A minibinder for a PolB-like exonuclease domain

A tyrosine sits on a loop of this target, at a site that also offers helix-borne phenylalanines and a scattering of charges. The target is a predicted 3'-5' exonuclease PolB-like domain-containing protein from Bacteroidota, possibly just one domain of it, and the binder has 66 residues. All structures and binding outcomes here are computed, not measured.

Target: MLNKVNVEKILFLDIETVPQTYSYEDLDEDSAYHFGNKTKFFWQNKTKLMEVNGEEVEVEMSPEDVYDRAGIYAEFGKVVCISCGFVKNTATGKQIRMKSFDHEDEETLLRQFSDMLMEHFSSPYHLLCGHNAKEFDFPFIARRMLILGIPLPAPLDIAGKKPWEVNHLDTMELWKFGDYKHYTTLALLCHIFGIPTPKDDISGADVARVFYEEGDIARISRYCEKDVVALIQLFLKMKGDALVEEGDIHFSRK

Starting binder: SMFDELLEELKRGKDNFQAVEAEILYSVKNGDDSVNDFLSRLSDSIRSKLFDFLKENGSLFYSFLE

Every substitution is in the binder. Each variant is built on the parent sequence, the best design so far, and replaces it only by outperforming it.

Variant 1. With E9L + D33E, the predicted hold on the target is looser than the parent's. L9 trades a salt bridge with the target's K46 for contact with F41, while the longer E33 moves from the target's loop tyrosine, Y183, to T185. The binder's N16 also loses a backbone hydrogen bond to the target's F41.

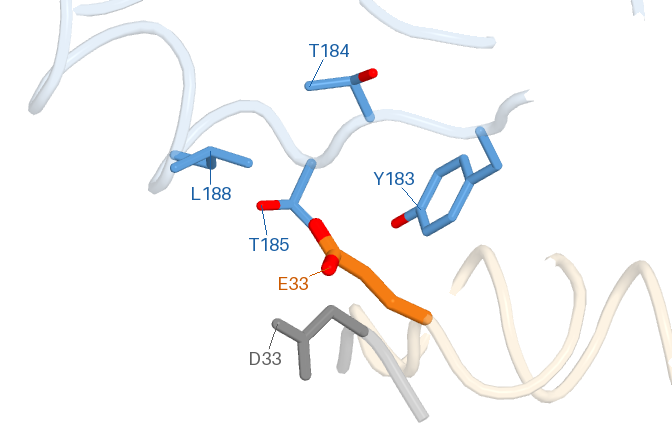
D33E near the target's Y183 and T185, with the old side chain gray, the new one orange and target residues blue. Here and below, any dashes link polar atoms that lie close in one sampled model; the description keeps to bonds found in a majority of the models.

Variant 2. A19Y + K29R sends predicted binding upward. In helix 2, Y19 keeps alanine's contacts with the target's F41 and F42 and adds T39, while R29 lies against the target's F136 as lysine did. A ring covering more of that aromatic patch is a plausible benefit, though neither substitution is tested alone. Both join the parent sequence.

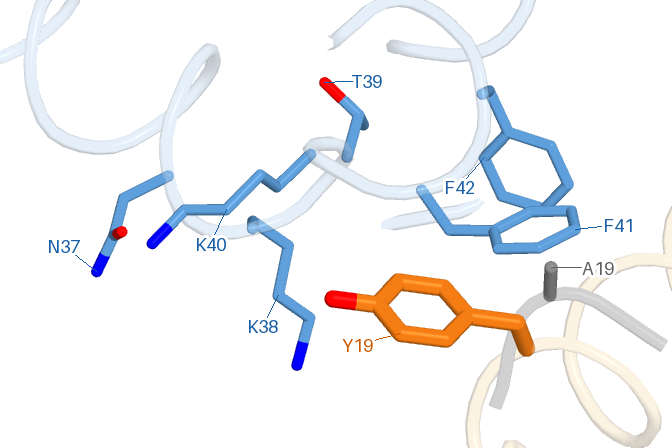
A19Y beside the target's T39, F41 and F42.

Variant 3. For Y26F + V28T, predicted affinity declines sharply. F26 stays against the target's R69 and I72 but has no hydroxyl to hydrogen-bond with D68. T28 loses valine's contacts with the target's N132 and Y183, and the binder settles differently. Either change, or the pairing, could be responsible.

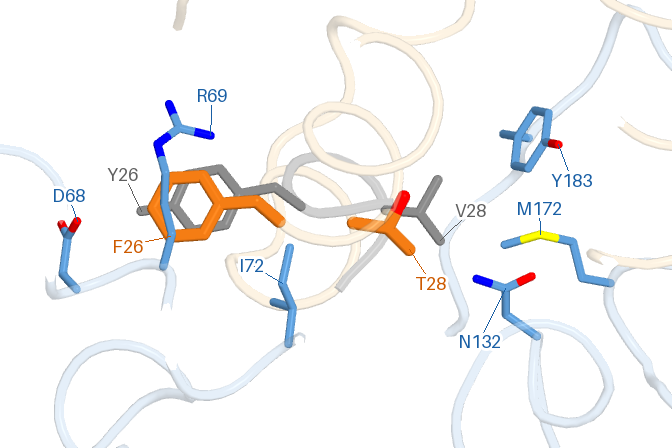
Y26F + V28T with the target's D68, R69, I72, N132 and Y183.

Variant 4. L6F + F64R has a looser modelled grip than the parent. F6, in helix 1, extends from the target's F41 to F42. In helix 5, however, R64 gives up phenylalanine's contact with the target's Y183, and the binder repositions. A charged side chain may be a poor replacement for that nonpolar contact.

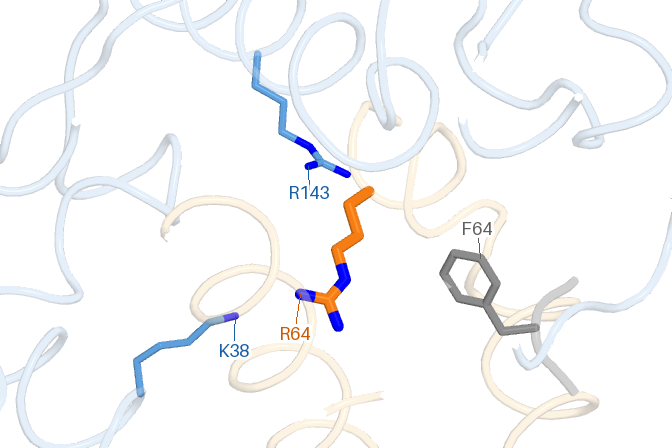
F64R near the target's K38 and R143, with the old binder laid onto the new pose.

Variant 5. A22W + V28E takes predicted binding steeply downward. The variant has no reliable placement, so its contacts cannot be read. In the parent, A22 touches the target's F42 and V28 meets N132 and Y183. Tryptophan may crowd the first spot, and glutamate may be costly to bury in the second.

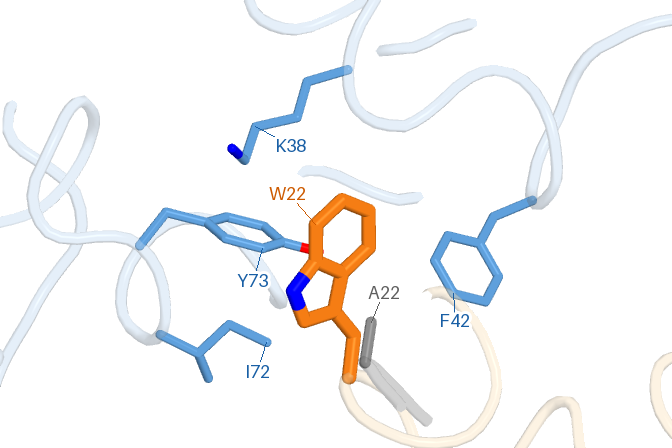
A22W among the target's K38, F42, I72 and Y73.

Variant 6. For Y26F + F64L, computed affinity holds steady, and the parent stays. F26 again drops the hydrogen bond to the target's D68 while remaining against D68, R69 and I72. L64 preserves the contact with the target's Y183. The hydroxyl therefore looks dispensable, and Y26F alone is unlikely to explain variant 3.

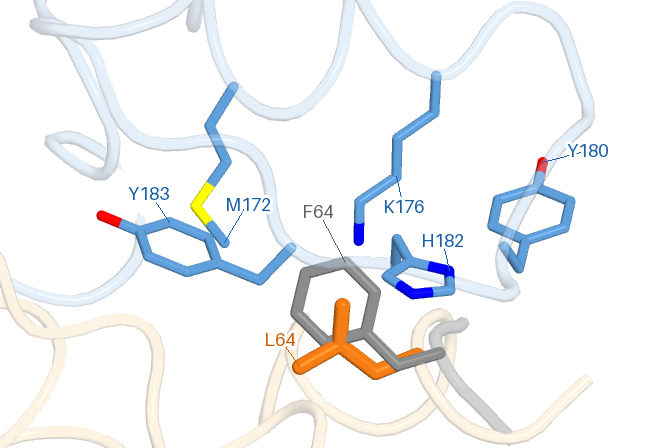
F64L near the target's M172, H182 and Y183.

Variant 7. M2R + V28Q + R29Y + N36D is predicted to hold far more loosely, and no dependable arrangement emerges. The original residues all touch the target: M2 at F42 and K46, V28 at N132 and Y183, R29 at F136, and N36 at H182 and Y183. With so much changed, no single cause stands out.

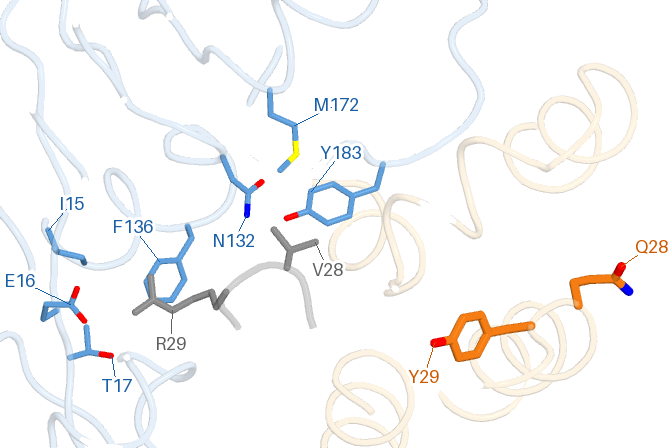
R29Y + V28Q near the target's N132, F136 and Y183, with the variant laid onto the earlier design's pose.

Variant 8. With E21Y + V28T, predicted binding rises. E21 sat close to the target's E135, negative beside negative, whereas Y21 rests against that glutamate and hydrogen-bonds to it. T28 touches the target's Y183 and bonds to it through its own backbone. Since V28T also appears in the much weaker variant 3, relief of the repulsion is the likelier explanation. Both substitutions carry forward.

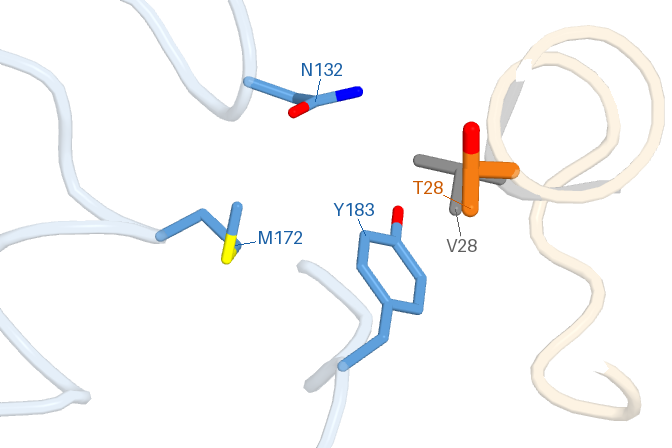
V28T beside the target's N132, M172 and Y183.

Variant 9. For L25V + G31N + Y62F + E66R, expected affinity declines. V25 keeps the target's F136 and adds I72, but N31 loses a faint contact with T185, and F62 comes away from W164. R66 lies against the target's Y180 in place of a backbone hydrogen bond to K181. These losses may together outweigh the gain.

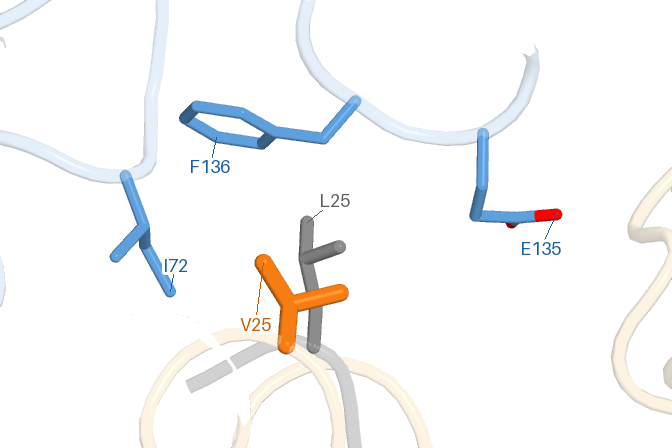
L25V with the target's I72, E135 and F136.

Variant 10. L25I + N36Q loosens the predicted hold. I25 touches the target's I72 as well as F136. In helix 3, the longer Q36 hydrogen-bonds to the backbone of the target's K181, where asparagine reached that of Y183. The contacts are mostly rearranged and do not clearly explain the drop.

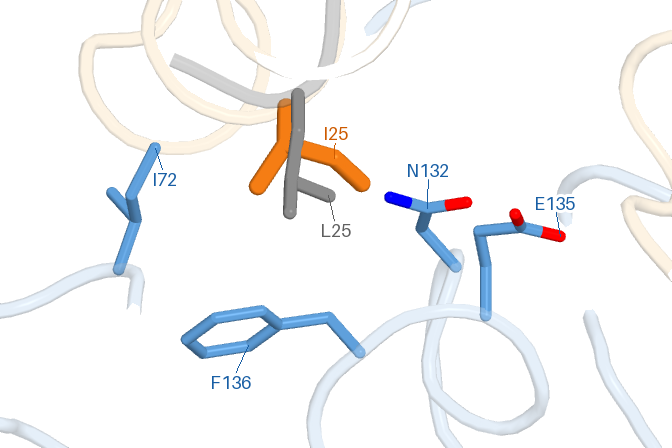
L25I with the target's I72, N132 and F136.

Variant 11. L25I + D32G pushes computed binding far down. I25 again meets the target's I72 and F136, while G32 grazes T185 instead of Y183. The binder moves, and its S59 and L60 lose their hydrogen bonds to the target's E135. Branching next to the backbone at 25 may strain helix 2, and glycine may loosen the following loop.

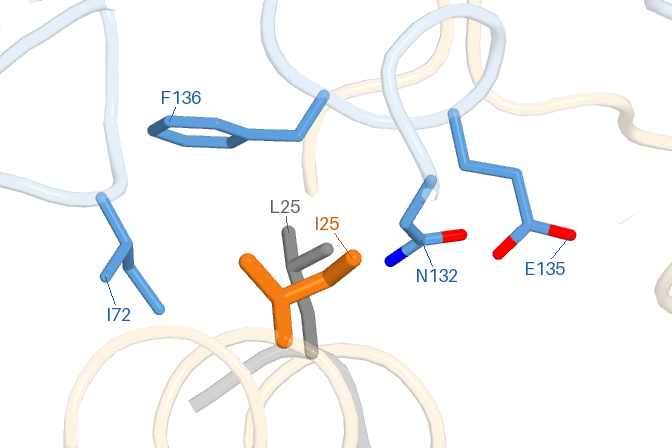
L25I near the target's I72, E135 and F136.

Variant 12. For M2R + S59A, modelled affinity falls a long way. R2 still touches the target's F42 but brings a positive charge close to R69. A59 lacks the hydroxyl that bonded to the target's E135, and the binder sits differently. Both the repulsion and the missing bond could contribute.

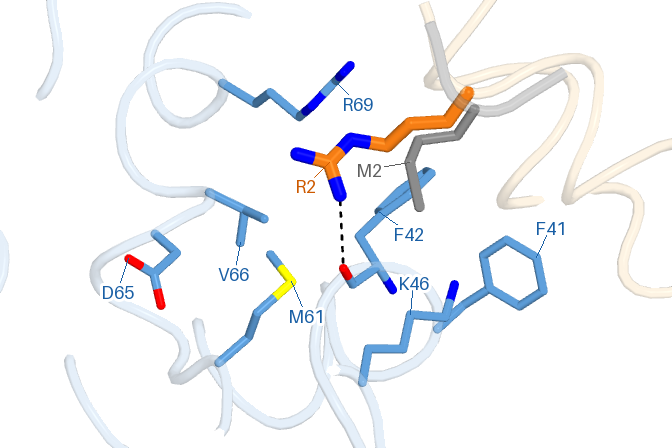
M2R near the target's F42, K46 and R69.

Variant 13. E23D + Y62I has a much looser predicted hold. The shorter D23 retains both the contact with the target's F42 and the salt bridge with R69. I62 leaves the target's W164 and only brushes P163. The binder is displaced, losing the bonds from S59 and L60 to the target's E135, which suggests that helix 5 has lost its footing.

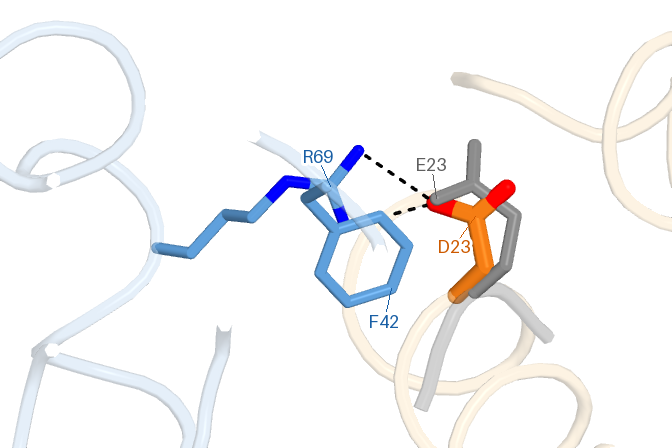
E23D beside the target's F42 and R69.

Variant 14. With E9I + L25P, predicted binding plunges, and the binder's position becomes uncertain. In the parent, E9 touches the target's F41 and L25 touches F136. Proline cannot donate a helical backbone hydrogen bond, so disruption of helix 2 is a reasonable suspicion.

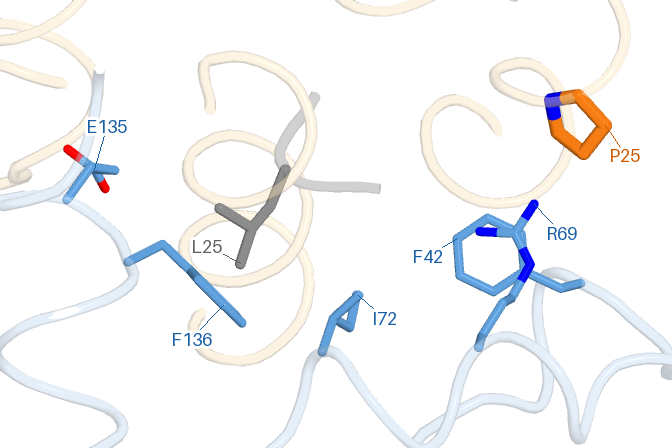
L25P near the target's I72 and F136, with the variant laid onto the earlier design's pose.

Variant 15. For A22K + D33A, computed affinity declines steeply. K22 abandons the target's F42 for Y73, while A33 skims Y183 and T185 just as aspartate did. A long, charged side chain probably suits the space beside the target's F42 poorly.

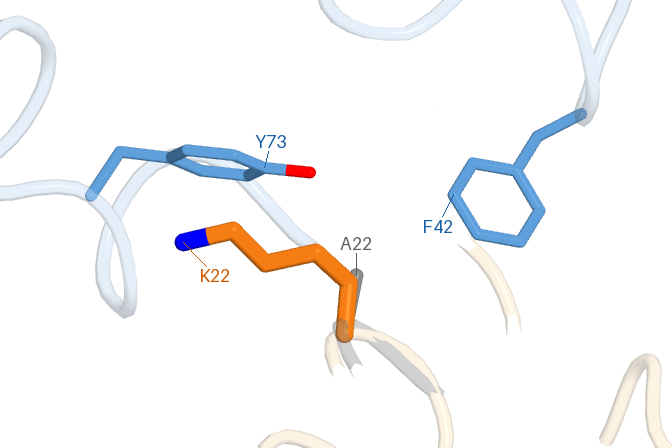
A22K with the target's F42 and Y73.

Variant 16. Y26F + N30R + I46E + F64L makes the predicted hold firmer. N30 had no lasting contact, but R30 forms a salt bridge with the target's D68 and touches A205. F26 gives up its hydrogen bond to that aspartate, L64 keeps the target's H182 and Y183 but loses M172, K176 and K181, and binder position 46 stays off the interface. Y26F + F64L was neutral on an earlier parent, so R30 is the likely contributor, though it is not isolated. All four enter the parent sequence.

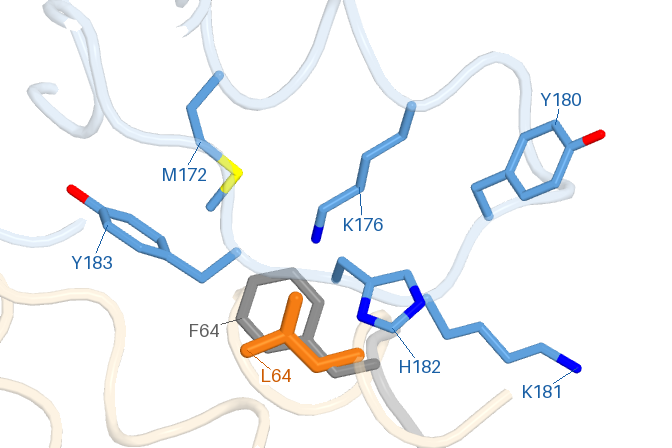
F64L near the target's M172, K176, H182 and Y183.

Variant 17. D44P + E56S leaves predicted binding about level, so the parent is kept. Both positions are in helix 4, where 44 makes no lasting target contact before or after. S56 only grazes the target's K162, losing a backbone hydrogen bond that apparently matters little.

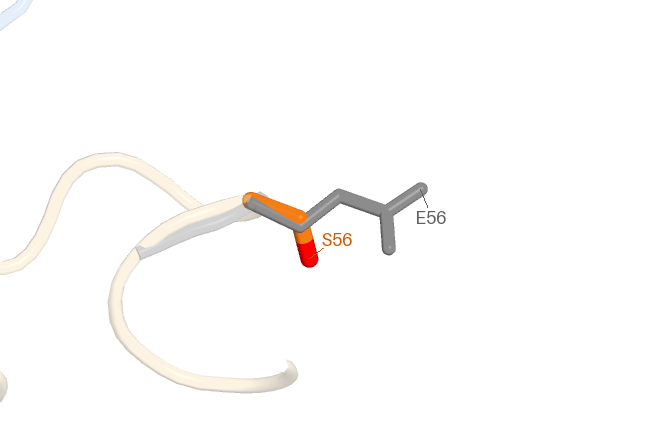
E56S, with no target residue close enough to be drawn.

Variant 18. For A22M + R29K, expected affinity declines. M22 reaches beyond the target's F42 to K38 and Y73. K29 keeps arginine's contact with the target's F136 and its bond to the I15 backbone, and adds I72. The binder's E5 loses a salt bridge with the target's K46, but the cause is unclear. Extra contacts need not mean a better fit.

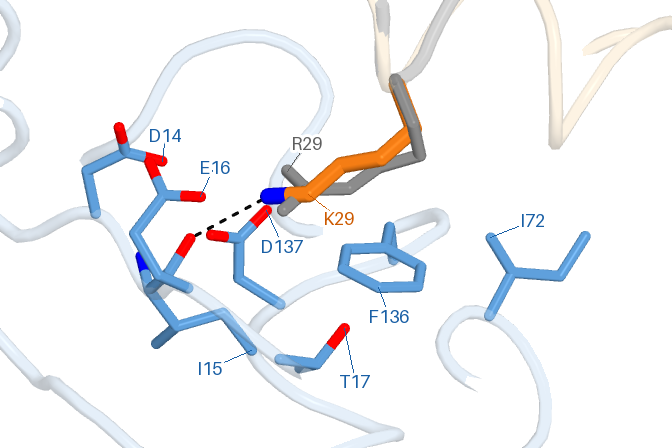
R29K near the target's I15, I72 and F136.

The best design overall is variant 16, carrying A19Y + E21Y + Y26F + V28T + K29R + N30R + I46E + F64L. It is predicted to bind far better than the start, with a confidently modelled interface.

Final binder: SMFDELLEELKRGKDNFQYVYAEILFSTRRGDDSVNDFLSRLSDSERSKLFDFLKENGSLFYSLLE

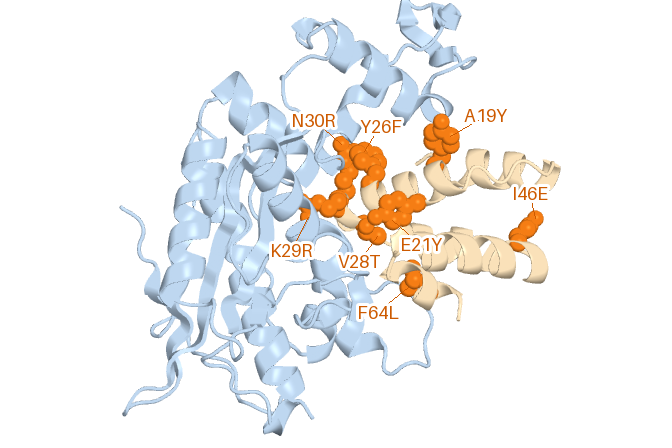
The whole final complex, with the target pale blue, the binder pale orange and side chains that differ from the start as orange spheres.

What does this target want? The predictions favor a binder whose helix 2 carries much of the interface: tyrosine at 19 over the target's F41 and F42, small alanine at 22, leucine at 25 against F136, and an aromatic ring at 26 against R69 and I72. They also favor matching the target's charges, with neutral, hydrogen-bonding tyrosine at 21 beside E135, glutamate at 23 for R69, and arginine at 30 for D68. Arginine at 29 reaches the target's I15 backbone.

Around the target's Y183, the preferred binder residues are compact at 28, asparagine at 36, and nonpolar at 64. The binder's S59 and L60 should keep their hydrogen bonds to the target's E135, and its Y62 should stay against W164.

The predictions argue against larger residues at 22, branched replacements or proline at 25, long polar residues at 28, and arginine at 2 or 64. Every substitution was tried in company, so these preferences remain inferences.